# Nanobody variants against Wag31

The target is the cell wall synthesis protein Wag31 from Microbacteriaceae.

Target sequence: MRSDDVLKEQFRQTKYSIGYDQQEVDSFLDRVVDTLRSYEAGDNPENLLTAKNVQTVQFASTRYREGYDPQEVDHLLDRLTVAFEALERDN

Starting nanobody, numbered sequentially like the target: EVQLVESGGGLVQPGRSLTLSCAASGFTVGTSVTGWYRQAPGKQRELVAAIERRGTYYIDSVRGRFTISRDNAKNSIYLQMNSLRPEDTALYYCARFRSGDGYSEELNYWGQGTQVTVSS

In silico complex, binder last:
């Protein structure tokens, strides 16, 4: 899974149902993109995310304000967990 | 078939604690949005707490007193209710939220409810 694939992800927005806080999800995915770009470039920057970080991340919940659909966020994070496990194994 | 079975209600004095349990079948609790509603006599049903895979939600009147949790191996959710007050008296329902973009509590799956009575 490439950094560009993560940048293209869009989530259904929630407003009246329970969701994840958009700012917290977006901030975390920015760190995911940075980590993926580091692997793609062969760099070794500080603050690489691990598969464990992706697996266990938590977000503030939303109701009656804009949020992201939790199922769609969770599905992406499951795919990212597997991708990070593979990258960590190969490096 | 989706089923939700609540238990653990009872009569307790103010300031005491209760733990409600909800056994779920027909869906996986750990990958769903589930929670607790309550309905006091003559009032509308209100959300109390919800749990997502990666987060929890509480209404302000219970924050700090109630804790929602989940046991994926038992496919169950729980509500630990501490520092109970008479205004917490209600029929408590376990619910599974429908996924999607709409707001409609009428479309949730509901249990039968368990009565909590807090009386001095």
């Amino acid at each position: 899974m490439r950094s560009d694939d993560v940048l293209k992800e869009q989530f259904r927005q929630t407003k009246y149902s329970i969701g994840y806080d958009q700012q917290e999800v977006d901030s975390f995915l920015d760190r995911v993109v940075d980590t993926l770009r580091s692997y793609e470039a062969g760099d070794n920057p500080e603050n690489l995310l691990t598969a464990k970080n992706v697996q266990t991340v938590q977000f503030a919940s939303t109701r009656y304000r804009e949020g992201y659909d939790p199922q769609e966020v969770d599905h992406l994070l499951d795919r990212l967990t597997v991708a990070f496990e593979a990258l960590e194994r190969d490096n | 078939e989706v089923q939700l079975v609540e238990s653990g209600g009872g009569l307790v004095q103010p300031g005491r604690s209760l733990t409600l349990s909800c056994a779920a079948s027909g869906f996986t609790v750990g990958t769903s949005v589930t929670g607790w509603y309550r309905q006091a006599p003559g009032k509308q049903r209100e959300l109390v707490a919800a749990i997502e895979r990666r987060g929890t939600y509480y209404i302000d009147s219970v924050r700090g007193r109630f804790t929602i949790s989940r046991d994926n191996a038992k496919n169950s959710i729980y509500l630990q209710m501490n520092s109970l007050r008479p205004e917490d008296t209600a029929l408590y329902y376990c619910a599974r939220f429908r996924s999607g973009d709409g707001y409609s509590e009428e479309l949730n799956y509901w249990g039968q409810g368990t009565q909590v009575t807090v009386s001095s």

All structures and outcomes here are computed predictions, and no binding was measured.

## R54→F

Under R54→F, the binder's predicted affinity moves downward. In the starting design, R54 of CDR2 lies against target Y20, Q58, F59 and L77, hydrogen-bonds to the backbone of target V54, Q55 and V57, and forms a salt bridge with target D74. Its own backbone bonds to target Y20 and F59.

The variant cannot be placed reliably on the target, so its contacts are unknown. A plausible cause is that a phenyl ring supplies none of arginine's polar side-chain interactions. The starting design is kept.

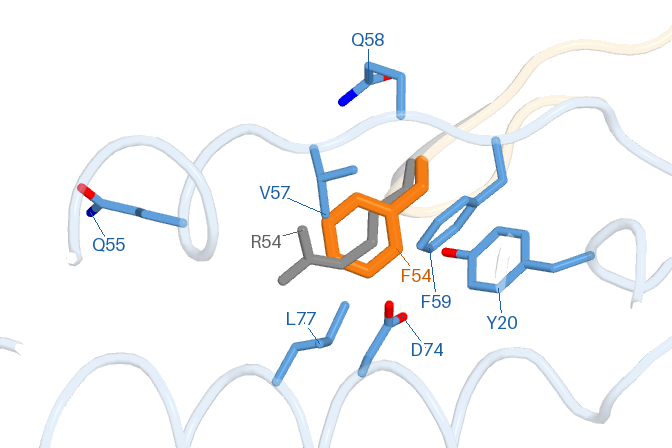
R54→F laid onto the earlier pose, with the old side chain gray, the new one orange, and target residues including Y20, F59 and D74 blue. Dashes in these pictures mark polar contacts in a single prediction; the description keeps to bonds found in a majority of the models.

## D101→A

The D101→A variant gives about the same predicted affinity as the starting design. D101 in CDR3 only grazes target Q13, and alanine only grazes target S17. At this stage the position appears to have little to lose, and the mutation is not carried forward.

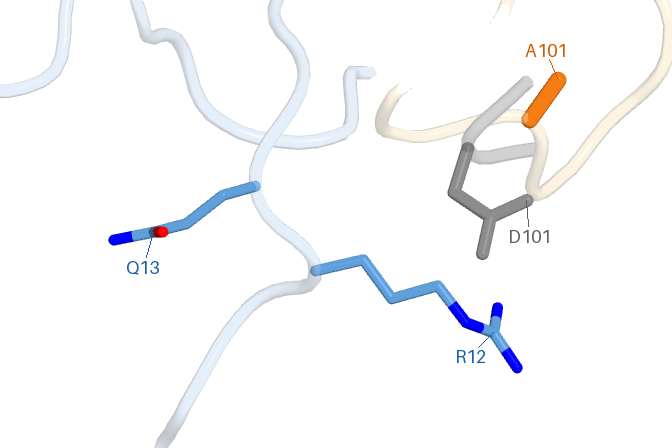
D101→A beside target R12 and Q13.

## V33→I/T56→I

Following V33→I/T56→I, the complex is predicted to be more stable. V33 in CDR1 rests against target I18, whereas the larger isoleucine makes only light contact with target I18 and P70. Binder position 56 keeps its backbone hydrogen bond to target S61, which needs no threonine hydroxyl. Elsewhere, binder G102 gains a backbone-to-backbone bond with target S17.

The benefit may come from a small adjustment of the loops, but neither mutation can be credited separately. Both are carried forward.

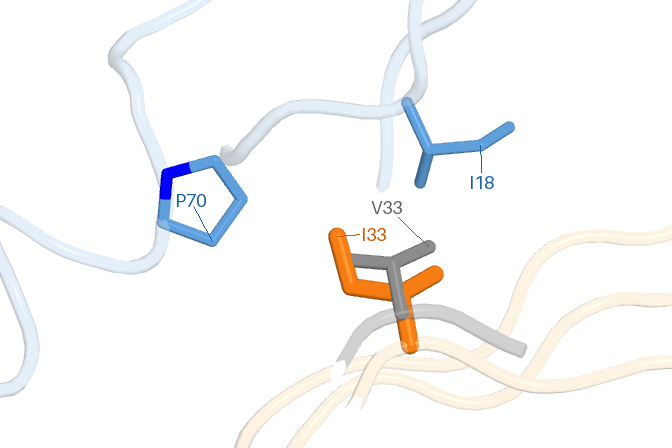
V33→I with target I18 and P70.

## F97→L

The binder with F97→L is predicted to be a far stronger candidate than the best design so far. F97 in CDR3 sits against target I18, which leucine scarcely reaches. Further along the loop, binder S99 gains a hydrogen bond to target D69, and binder D101 now meets target T14 and bonds to the backbone of target K15. The bond between binder G102 and target S17 is lost.

Removing the rigid ring may let CDR3 settle into a better arrangement, so a lighter local contact can accompany a better interface overall. L97 is retained.

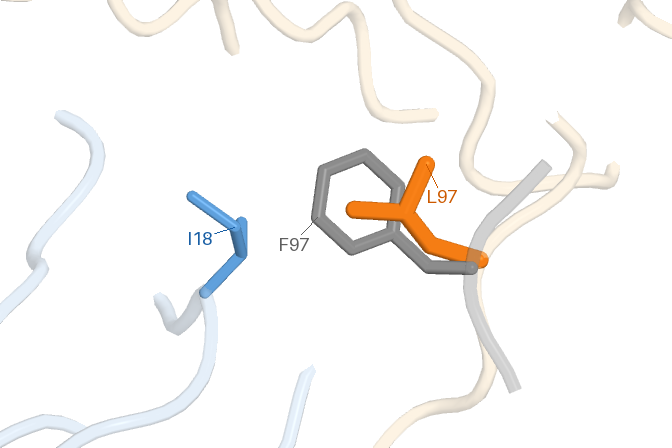
F97→L next to target I18.

## R54→L

In silico, the affinity of the R54→L variant declines sharply relative to the best design so far. Arginine combines nonpolar contact at target Y20, F59 and L77 with hydrogen bonds to the target backbone and a salt bridge to target D74. Leucine yields no dependable binding geometry, which suggests that a short hydrophobic side chain is not enough here. R54 stays.

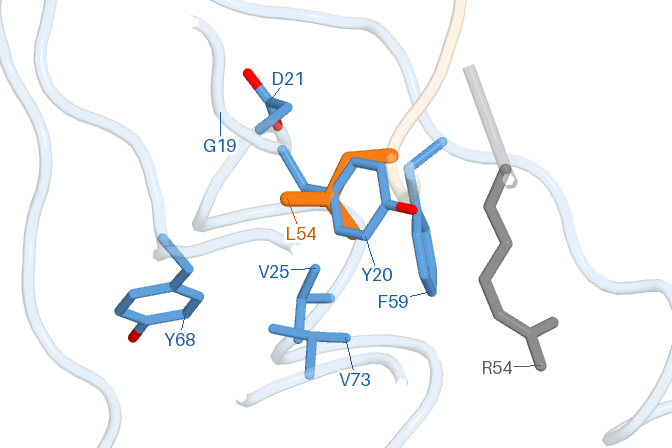
R54→L superimposed on the earlier pose, near target Y20, F59 and V73.

## E52→W

For E52→W, predicted affinity shows a large decline from the best design so far. E52 in CDR2 lies against target I18 and Y20 and hydrogen-bonds to target S61. With tryptophan, the binder's placement becomes uncertain. The broad, rigid indole is probably too bulky for a space that holds a slender side chain, and the mutation is dropped.

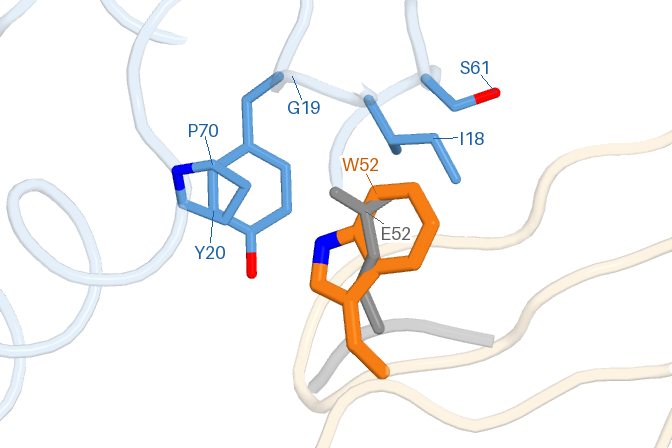
E52→W among target I18, Y20, S61 and P70.

## R54→M

Under R54→M, modelled affinity falls steeply. Methionine is flexible and unbranched, like the stem of arginine, but it cannot donate side-chain hydrogen bonds to the target backbone or pair with the charge of target D74. No trustworthy complex emerges, so the need for a polar tip remains an inference. R54 is kept.

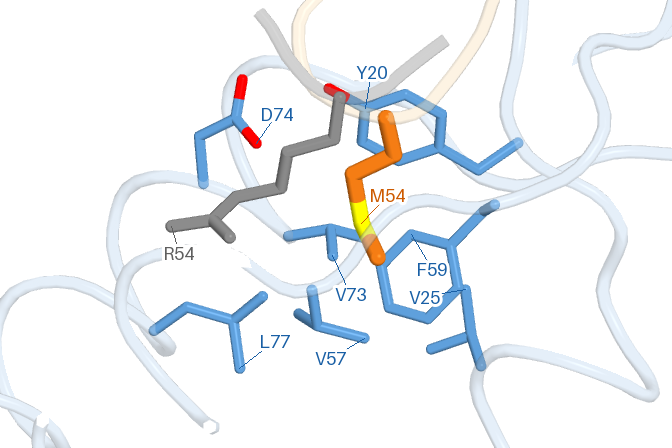
R54→M overlaid on the earlier pose, with target Y20, F59, D74 and L77.

## D101→S

The D101→S variant brings a loss of predicted affinity. In the best design so far, D101 lies along target T14, K15 and Y16, hydrogen-bonds to the target backbone from K15 to S17, and makes further bonds to S17. Serine retains only a faint contact with target S17.

A carboxylate is well suited to accepting bonds from a run of backbone amides, which a short hydroxyl probably cannot span. Alanine was tolerated before F97→L, when this position was hardly engaged, so a residue's value can depend on the rest of its loop. D101 stays.

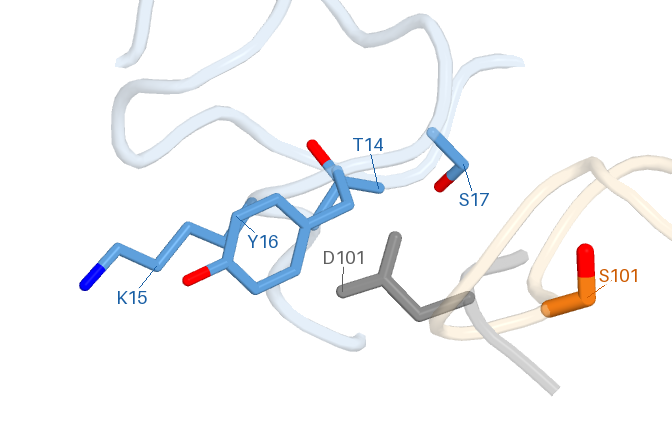
D101→S along target T14, K15, Y16 and S17.

## E52→Q/D101→S

Following E52→Q/D101→S, the modelled complex is much less stable. Glutamine preserves the contacts of E52 with target I18, Y20 and S61 and adds a bond to the backbone of target G19. Serine again gives up the network along target T14 to S17, merely brushing target R12, and binder A50 loses contact with target I18.

The drop exceeds that of D101→S alone, suggesting that glutamine adds a cost in this combination, although its own contacts do not explain why. Neither mutation is kept.

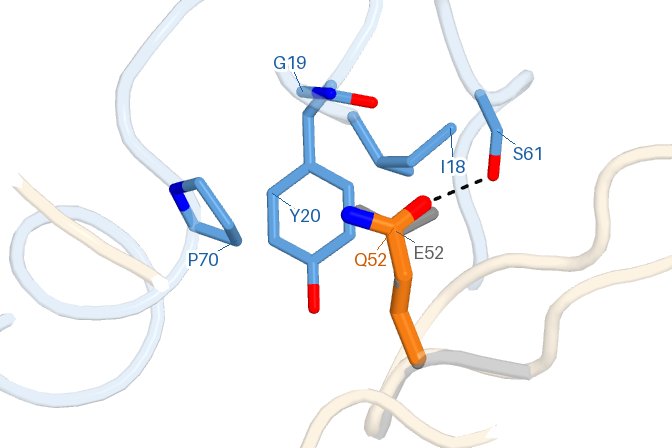
E52→Q with target I18, G19, Y20 and S61.

## S99→L

The binder with S99→L is predicted to be far weaker than the best design so far. Serine's hydrogen bond to target D69 gives way to leucine contacts with target P70 and Q71, and binder I33 also settles against P70. Meanwhile, binder D101 loses its packing with target T14 and Y16 and its bond to the backbone of target S17.

The larger side chain seems both to remove a polar anchor and to displace the neighbouring loop. S99 is retained.

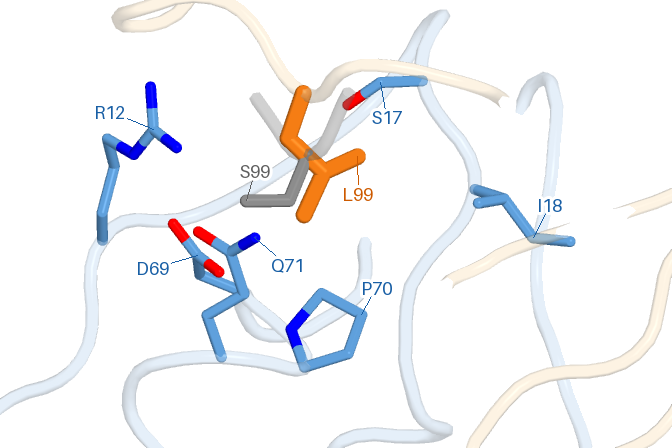
S99→L near target S17, D69, P70 and Q71.

## E52→M

In silico, the affinity of the E52→M variant improves over the best design so far. Methionine gives up the hydrogen bond to target S61 but nestles among target I18, Y20, S61 and P70. Binder I33 gains firmer contact with target P70, while binder A50 loses target I18 and binder R54 loses its bond to the backbone of target V57.

This largely nonpolar site plausibly prefers a flexible, uncharged chain, which fills it without the cost of burying a carboxylate or the bulk of tryptophan. M52 is carried forward.

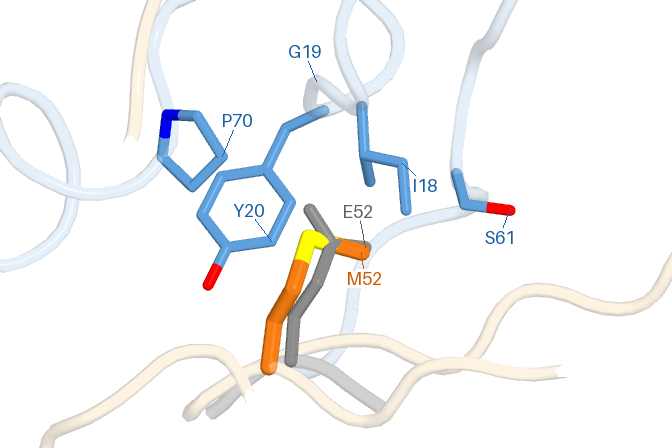
E52→M among target I18, Y20, S61 and P70.

## M52→N/I56→L

For M52→N/I56→L, computed affinity drops far below that of the best design so far. Of methionine's partners, asparagine keeps only target Y20, while L56 preserves the backbone bond to target S61. Binder A50 regains target I18, and binder R54 trades packing against target V57 for a hydrogen bond. In CDR3, S99 loses its bond to target D69, and the D101 backbone loses its bond to target S17.

Poor filling by the short, polar asparagine is a reasonable explanation, but L56 may contribute. Both mutations are discarded.

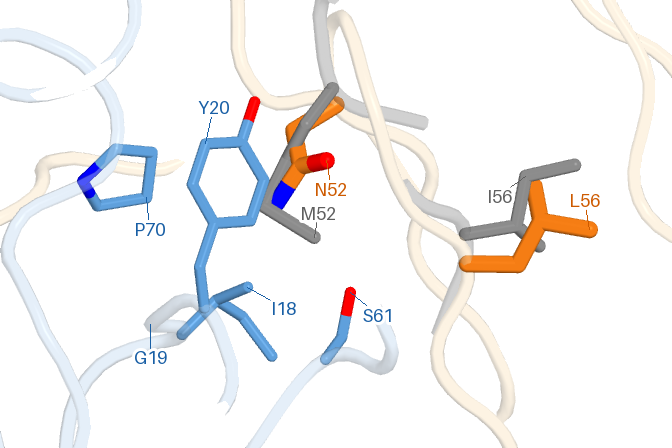
M52→N/I56→L with target I18, Y20, S61 and P70.

## R54→E/G100→S

Under R54→E/G100→S, predicted affinity moves sharply downward. In the best design so far, R54 forms salt bridges with target D74 and D78, and G100 lightly touches target S17 and D69. The variant adopts a different pose, with E54 at target S27 and D30 and the S100 backbone bonded to target F11 and Q13.

Repulsion between glutamate and the target's aspartates could drive this shift, although the two mutations are not tested separately. Neither is kept.

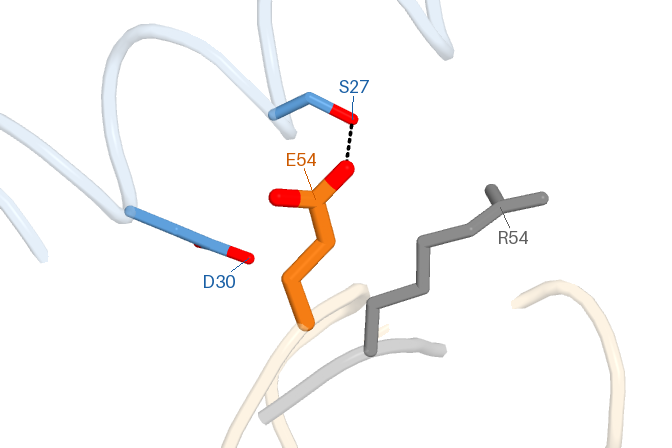
R54→E near target S27 and D30, with the old binder laid onto the new pose.

## R54→W

The R54→W variant suffers a large loss of predicted affinity. Tryptophan keeps contact with target Y20, V57, F59 and L77 and still bonds to the backbone of target V54. However, the salt bridges to target D74 and D78 and the bond to target Q55 disappear, and binder L47 loses target I18.

Filling this site is apparently insufficient without a polar partner for its acidic residues. R54 stays.

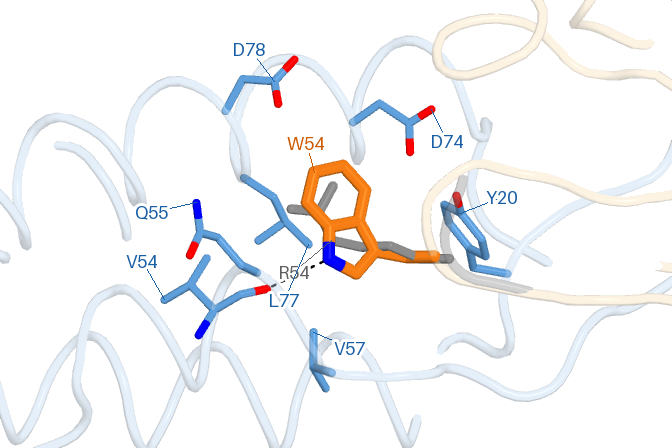
R54→W with target Y20, V54, D74 and D78.

## R54→Y/Y57→F

Following R54→Y/Y57→F, the complex is predicted to be about equally stable. Y54 lacks arginine's salt bridges, but fits against target Y20, Q55, V57, F59, D74 and L77 and hydrogen-bonds to target D78. Binder F57 keeps target I18 and R63 and adds S61. Binder S99 gains a bond to the backbone of target Q71, while binder D101 loses packing with target K15.

Tyrosine's hydroxyl may partly replace arginine's polar tip, though F57 could also be compensating. The pair is not carried forward.

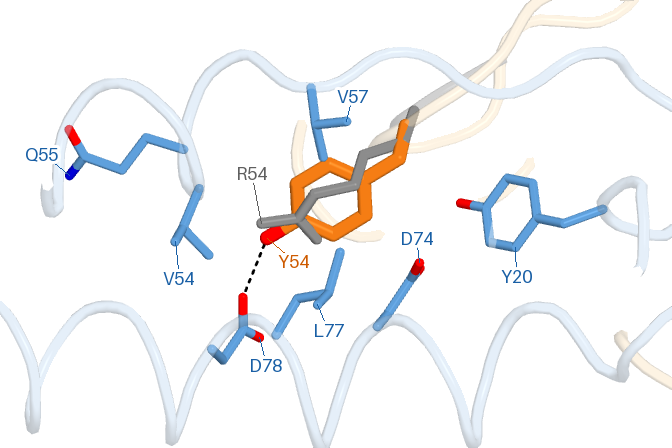
R54→Y with target Y20, Q55, D74 and D78.

## D101→S in the M52 background

The binder with D101→S is predicted to be weaker than the best design so far. The aspartate's network along target T14 to S17 is replaced by a glancing contact with target R12. Binder Y103 gains contact with target S17, apparently too little to compensate. D101 is thus favored over serine with either glutamate or methionine at position 52, and it is kept.

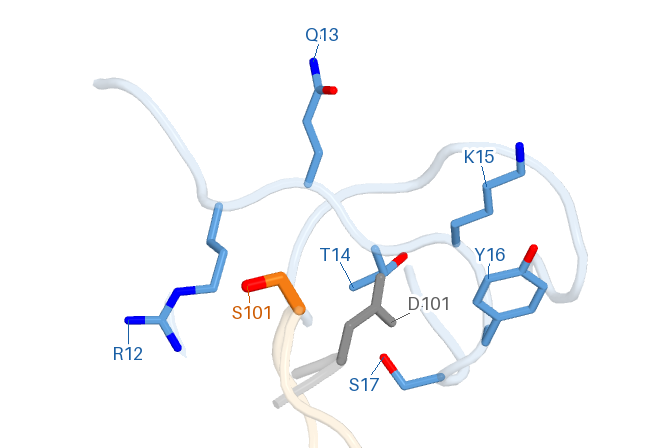
D101→S beside target residues R12 to S17.

## What the target wants from a binder

The best design overall carries V33→I/E52→M/T56→I/F97→L. It is predicted to bind far better than the start, and its interface is modelled with confidence.

Final sequence: EVQLVESGGGLVQPGRSLTLSCAASGFTVGTSITGWYRQAPGKQRELVAAIMRRGIYYIDSVRGRFTISRDNAKNSIYLQMNSLRPEDTALYYCARLRSGDGYSEELNYWGQGTQVTVSS

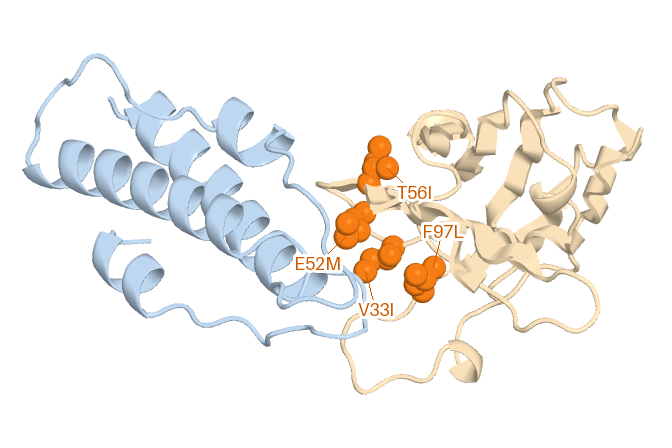
The final complex, with the target pale blue, the binder pale orange and the side chains that differ from the start as orange spheres.

The predictions favor an interface carried by CDR2 and CDR3. Binder position 54 is best served by a long side chain that lies against target Y20, F59 and L77 and offers a polar tip to target D74 or D78. Arginine does this, and tyrosine is comparable when accompanied by F57. At binder position 52, flexible, nonpolar methionine suits the space among target I18, Y20 and P70.

In CDR3, the predictions favor leucine over phenylalanine at 97, a small hydrogen-bonding serine at 99 facing target D69, and aspartate at 101 against the target backbone from K15 to S17. Around this core, binder I33 meets target P70, and binder L47 and Y57 cover target I18 and R63. Binder R53 and E105, neither of which is varied, form salt bridges with target D78 and R63 respectively.

The predictions disfavor purely hydrophobic residues or tryptophan at binder position 54, tryptophan at 52, leucine at 99, and serine at 101 once that loop is engaged. Glutamate at 54 and glutamine or asparagine at 52 also fare poorly, although each is seen only alongside another mutation.